# Reading a minibinder's interface with MraZ

A lone tryptophan stands out among the mostly polar residues of this site on MraZ, a bacterial transcriptional regulator. Facing it is a helical minibinder of 64 residues.

The target sequence, which may be one domain of the protein, is MLMLTGEYEHTVDGKGRLFVTNKLRSQIDSEEYGSDFYLVLGANGILCLYPEKCFKKIALAGAPGTAAPDEAVAFERLSFALASKVELDRQGRLLLGDKIRRRARLSDSITLVGARDHIEVWNTEDWEQYLADNLAQYQQQMMQARKSVLQNESRELDL

The starting binder is SLLARQQRVQKAGRIIAEEALRRREEGETVSELAARYRAEHGVKSEAEASAIFLQARWELRGLE

Here is the predicted structure of the unmutated complex.
């Protein structure tokens, strides 16, 4: 099971290569998930790196259902067109193509963020501001989640 | 709907980014302009407010 965690500040080099740190790579069992990634353009220009076999599961789960077929077809078209397989080189770097870097408007200063089953690639300035704006709400949510767990444990003891 | 929310976020982001570029010399930040936009348009969802801010940052990078 993937449990990708942490934030890791890096730079994109002059050739568009991104180092994926050993701290992140060590969290991925290459026999279970593969050694390569799918690079996907996400919301608000945030790039996502999915371990190879994890991406296949997510893509199949997102297949069109019984909902409006035309909207589902349009979403599927862009989801696959904006995704590409990227391979680590011998030094643990991925090449980010010029086109997807322009679409993400990616700066040279980036932060990799573990997001359980994928890695997010943020402009560092945007990540720092996102934390500044959202940390207090996160802390309140953590406190509420702990209260809910304690309440559920009490109810189970009454059974 | 998801599409309608995305369209609102994209519109808000562009408005904020254009304002940030216009007011650059006045020292107003994207964060301050996004907070003003949120108040003026009644954006109550924290998730939507965050998406609008991130969209505005992305839009501004395209204008510079």

All structures here are computed, as is every judgment that a change strengthens or weakens binding; nothing is measured. Each mutant is made from, and compared with, the best design so far, called the template.

The starting binder works mainly through its third helix. There, Leu54 rests against the target's tryptophan, Trp122, while Gln55 and Trp58 meet the target loops bearing Asn44 and Arg105. The binder's Arg57 and Arg61 face an acidic target helix.

## 1. What do Ser50Leu and Arg61Met do to the third helix's hold?

Together they are expected to reduce affinity. In the template, Ser50 hydrogen-bonds to target Asn134, while Arg61 lies against target Arg105 and Asn123 and forms a salt bridge with Asp126. The mutant cannot be placed reliably on the target. Both new side chains are nonpolar, so losing the hydrogen bond, the charge pair or both may be the cause.

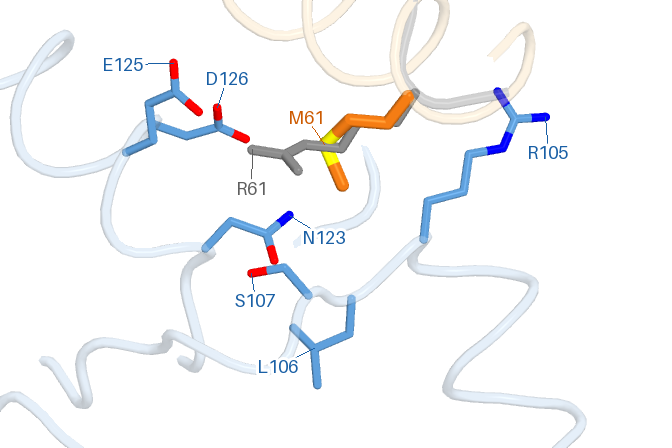
Arg61Met laid onto the template's pose near target Arg105, Asn123 and Asp126, with the old side chain gray, the new one orange and target residues blue. The close-ups each come from a single predicted structure, whose polar contacts are dashed; the discussion ignores those that don't recur across predictions.

## 2. How does the binder respond to Glu46Met and Gly62Asn?

Predicted affinity is lower. Glu46, early in the third helix, leans on target Gln137, and Gly62, at the far end, only grazes target Arg105. With the mutant's position uncertain, the contacts offer no explanation. Methionine may suit the polar glutamine poorly, or the helix end may prefer glycine's flexibility.

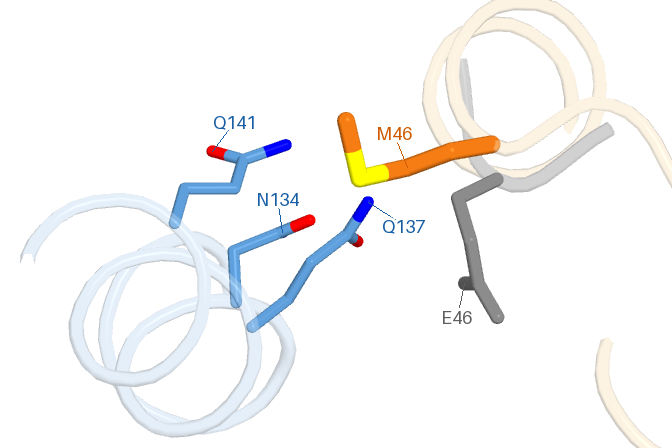
Glu46Met overlaid on the template's pose, with target Asn134, Gln137 and Gln141.

## 3. What follows from Glu46Thr with Trp58Tyr?

This mutant is predicted to bind more tightly, and it becomes the template. Thr46 stays against target Gln137 and adds a hydrogen bond to it. Tyr58 preserves the tryptophan's contacts with target Asn44 and Arg105, its hydrogen bond to the Arg103 backbone, and the bond from its own backbone to Arg105. It also reaches target Gly45 and Ala104, while binder Ser50 settles against target Tyr130.

The smaller ring may fit better between the target's loops, but threonine's new bond could equally account for the gain.

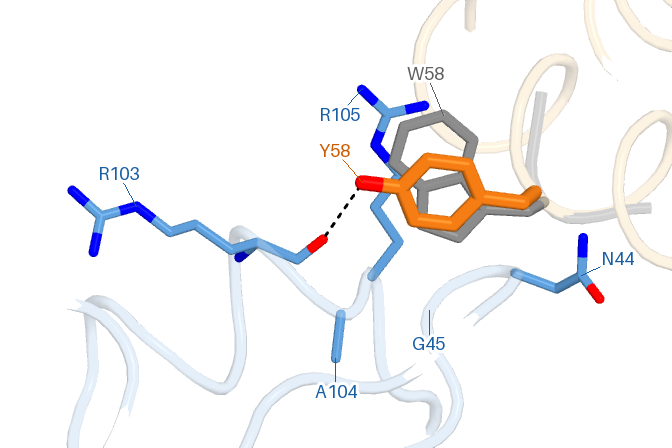
Trp58Tyr among target Asn44, Gly45, Arg103, Ala104 and Arg105.

## 4. Where do Ala4Glu and Leu54Val lead?

They are expected to enhance affinity, and both pass into the template. Position 4, in the first helix, has no lasting contact with the target as either residue. Val54 keeps leucine's contacts with target Asn44 and Trp122 and adds Ile46.

Elsewhere, binder Gln6 gains a hydrogen bond to the target's Ala43 backbone, Ser31 gains one to target Asp133, and Phe53 meets target Tyr130, although Tyr58 loses touch with Asn44. The shorter valine may let the binder sit closer, but its effect cannot be separated from the glutamate's.

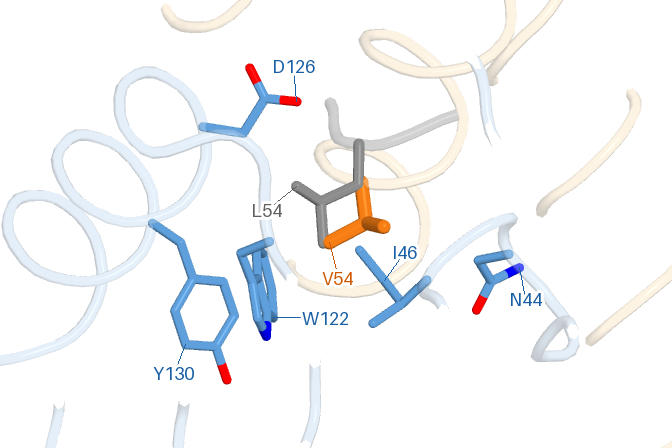
Leu54Val with target Asn44, Ile46 and Trp122.

## 5. What does Gln55Arg do alone?

Predicted affinity is much higher, so Arg55 joins the template. From the third helix, glutamine hydrogen-bonds to target Asn44. Arginine does so too, but it also lies along that residue and bonds to the backbone of target Ala43. Binder Tyr58 regains its contact with Asn44.

The gain belongs to this one replacement. Arginine's length and its several hydrogen-bond donors probably let it engage the loop's side chain and backbone at once.

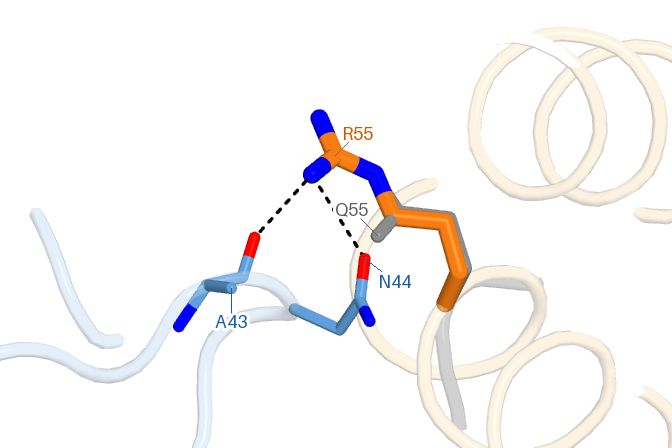
Gln55Arg beside target Ala43 and Asn44.

## 6. How do Tyr58Arg and Glu59Ser fare?

The pair is expected to reduce affinity sharply, and no dependable bound arrangement emerges. Glu59 only brushes target Arg105, whereas Tyr58 nestles among Asn44, Gly45, Ala104 and Arg105. Losing the ring is therefore the likelier cause. The replacements also add a positive charge and remove a negative one beside the target's arginine, which could create repulsion.

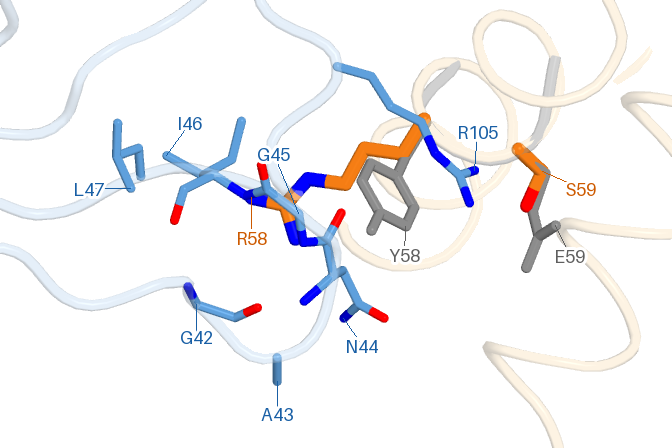
Tyr58Arg and Glu59Ser superimposed on the template's pose, near target Asn44, Gly45 and Arg105.

## 7. What happens with Val9Phe and Ala51Val?

The mutant is predicted to bind more weakly. In the template, Val9 of the first helix and Ala51 of the third are both at the fringe of target Asn44. Phe9 remains marginal despite its size. Val51 does press against Asn44, but binder Tyr58 loses its own contact there. The added bulk may displace a useful interaction, though either replacement could be responsible.

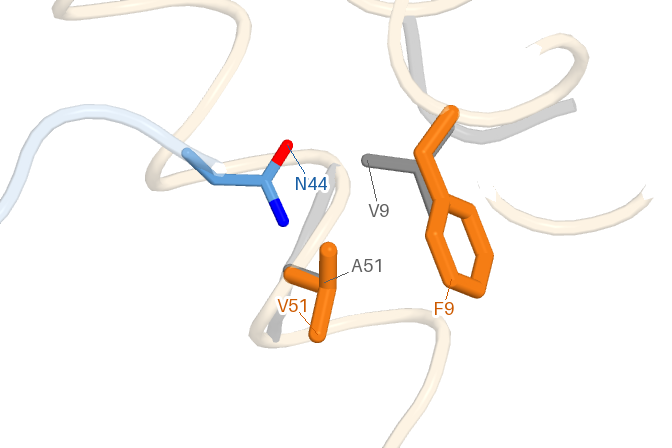
Ala51Val and Val9Phe around target Asn44.

## 8. What comes of Arg57Tyr and Tyr58Gln?

Predicted affinity is far lower, and the mutant has no trustworthy placement. The template's Arg57 forms salt bridges with target Glu125 and Asp126, which a neutral tyrosine cannot make. Next door, glutamine can still hydrogen-bond but lacks the flat ring that Tyr58 sets between the target's loops. Either loss could be enough.

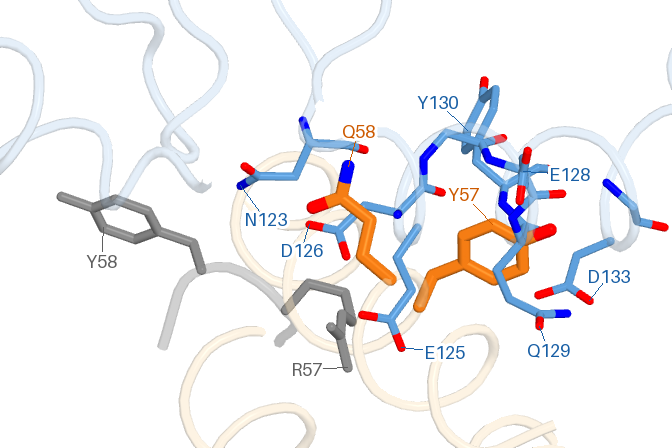
Arg57Tyr and Tyr58Gln laid onto the template's pose, with target Glu125, Asp126, Gln129 and Tyr130.

## 9. What is the effect of Gln6Arg?

This replacement in the first helix is expected to reduce affinity greatly. Gln6 hydrogen-bonds to target Asn44 and the Ala43 backbone, whereas Arg6 makes only glancing contact with Ala43. Binder Arg55 also loses its bond to Asn44.

The same exchange helps at position 55, so location matters as much as chemistry. Glutamine seems to have the right reach here, and a second arginine at this loop may crowd or repel the first.

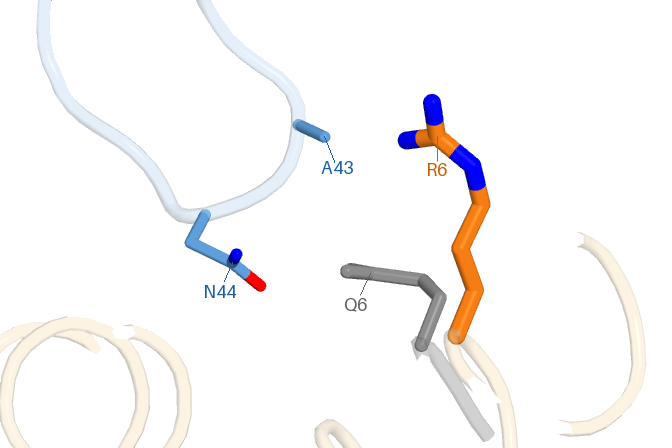
Gln6Arg next to target Ala43 and Asn44.

## 10. How do Arg55Gln and Gly62Glu affect binding?

Much weaker binding is predicted, with no reliably defined complex. Returning to glutamine gives up the arginine that lies along target Asn44 and bonds to the Ala43 backbone, undoing the gain of mutant 5. Yet earlier templates dock with Gln55, so replacing Gly62, at the edge of target Arg105, may add to the damage.

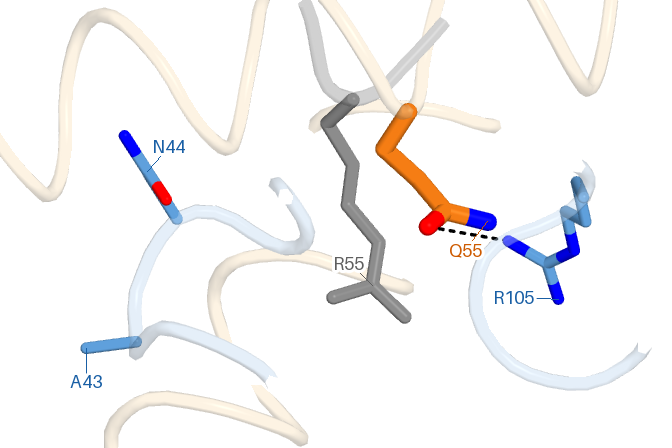
Arg55Gln with target Ala43, Asn44 and Arg105.

## 11. What do Val54Ala and Glu59Ala change?

Predicted affinity drops steeply, and the binder's position becomes uncertain. Val54 touches target Asn44, Ile46 and Trp122, while Glu59 merely skims Arg105. Leucine and valine both reach the tryptophan, but alanine is probably too short to cover this hydrophobic patch. Losing the glutamate's charge may contribute as well.

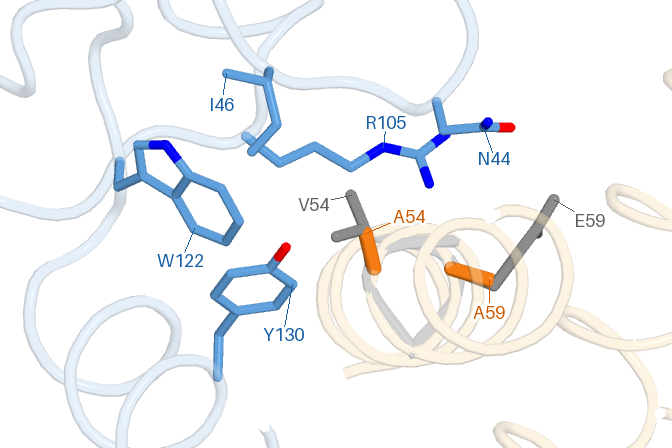
Val54Ala and Glu59Ala overlaid on the template's pose, with target Ile46, Arg105 and Trp122.

## 12. How does Gln6Met combine with Arg57Glu?

The combination is predicted to bind far more weakly and yields no convincing docked structure. Methionine is close to glutamine in size but lacks the amide that bonds to target Ala43 and Asn44. Glu57 puts a negative charge where arginine pairs with target Glu125 and Asp126, presumably turning attraction into repulsion.

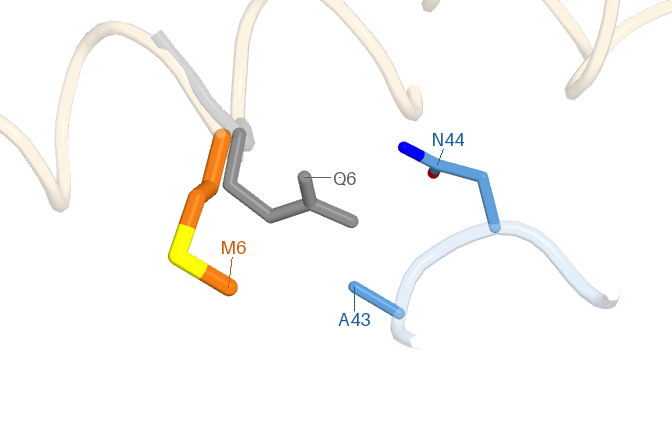
Gln6Met superimposed on the template's pose beside target Ala43 and Asn44.

## 13. What does Arg57Gln do by itself?

It is expected to reduce affinity substantially. Gln57 still rests against target Asp126 and hydrogen-bonds to its backbone, but the salt bridges to Glu125 and Asp126 are gone. Binder Ser31 lets go of target Gln129, and Gln6 loses its bond to Asn44.

New contacts, from binder Leu2 to target Pro64, Gln6 to Ala43 and Phe53 to Asp133, do not compensate. This lone replacement suggests that the acidic patch needs a positive partner, and that a merely polar one falls short.

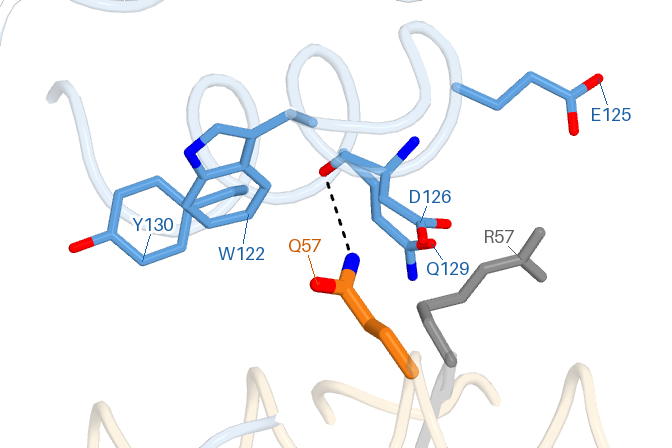
Arg57Gln facing target Glu125, Asp126 and Gln129.

## 14. How does the binder take Ser31Ala and Arg57Leu?

Predicted affinity is much lower, and where the mutant sits is unclear. Ser31, in the second helix, hydrogen-bonds to target Gln129 and Asp133 and has a hydroxyl that alanine lacks. Leu57 offers only hydrocarbon to target Glu125 and Asp126. Since losing Arg57 alone is already costly, the serine's importance remains open.

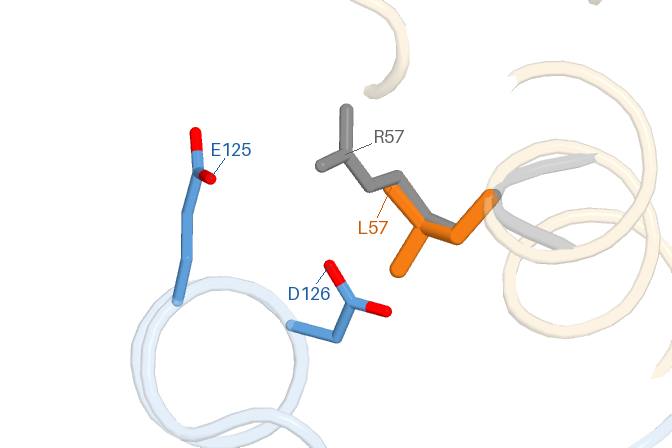
Arg57Leu laid onto the template's pose by target Glu125 and Asp126.

## 15. What results from Ser50Met and Arg61Asn?

A large fall in affinity is predicted, without a credible bound structure. In this template, Ser50 sits against target Tyr130, and Arg61 forms salt bridges with both Glu125 and Asp126. Methionine may be too big for the serine's place, and asparagine is short and uncharged. As in mutant 1, the two positions change together, so neither can be singled out.

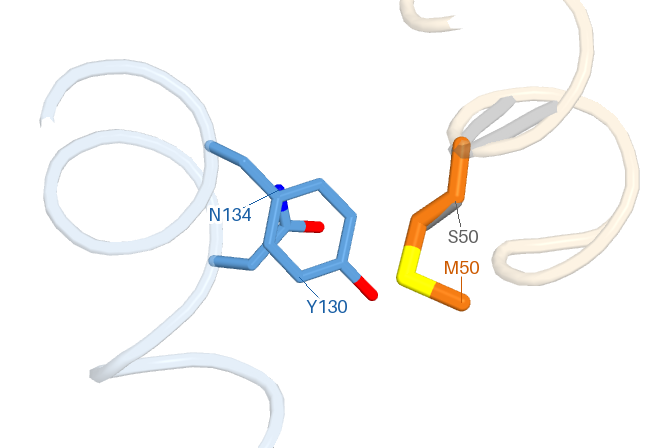
Ser50Met overlaid on the template's pose, with target Tyr130 and Asn134.

## 16. What is the outcome of Gln6Tyr and Tyr58Asn?

This mutant is predicted to bind much more weakly, and its placement is unresolved. Tyr6 puts a bulky ring where glutamine's amide bonds to target Ala43 and Asn44. Asn58 is probably too short to fill the space by target Gly45 and Ala104 or to reach the Arg103 backbone. Both replacements may contribute.

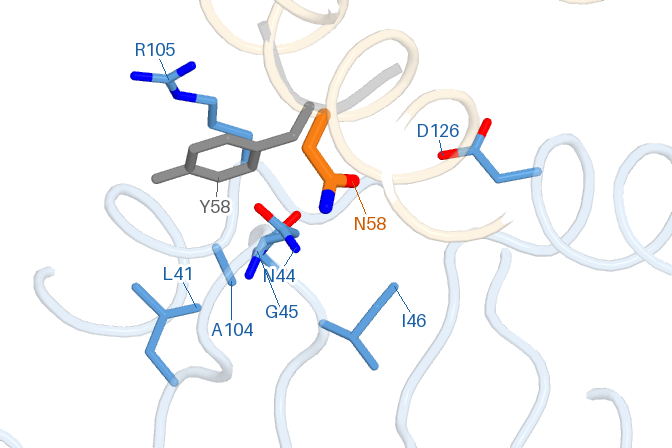
Tyr58Asn superimposed on the template's pose among target Asn44, Gly45, Ala104 and Arg105.

## What this site asks of a binder

The best design is mutant 5, which carries Ala4Glu, Glu46Thr, Leu54Val, Gln55Arg and Trp58Tyr. Its interface is modelled with confidence, and its predicted affinity is far higher than the starting binder's.

Its sequence is SLLERQQRVQKAGRIIAEEALRRREEGETVSELAARYRAEHGVKSTAEASAIFVRARYELRGLE

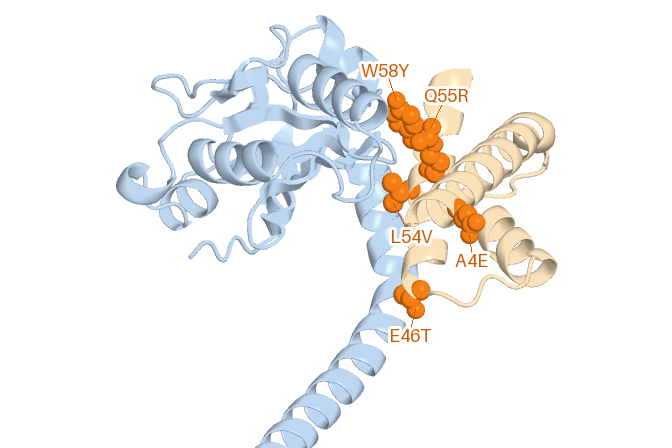
The final complex, with the target pale blue, the binder pale orange and side chains that differ from the start as orange spheres.

The predictions favor a third helix that presents arginine at 55 to the target's Ala43–Asn44 loop and arginine at 57 to target Glu125 and Asp126, with the first helix's Gln6 sharing the loop. These three choices each have the support of a single replacement.

Paired replacements point, less firmly, to an aromatic hydrogen-bond donor at binder position 58, a branched hydrophobic residue at 54 against target Ile46 and Trp122, and another arginine at 61 for the acidic patch. Small hydroxyl-bearing residues at 31, 46 and 50, along with Phe53, line the target helix from Gln129 to Gln137.

The predictions weigh against neutral or acidic residues at 57 and against arginine at 6. More tentatively, they discourage losing the ring at 58, shrinking 54 to alanine, and adding bulk at 9, 50, 51 or 62.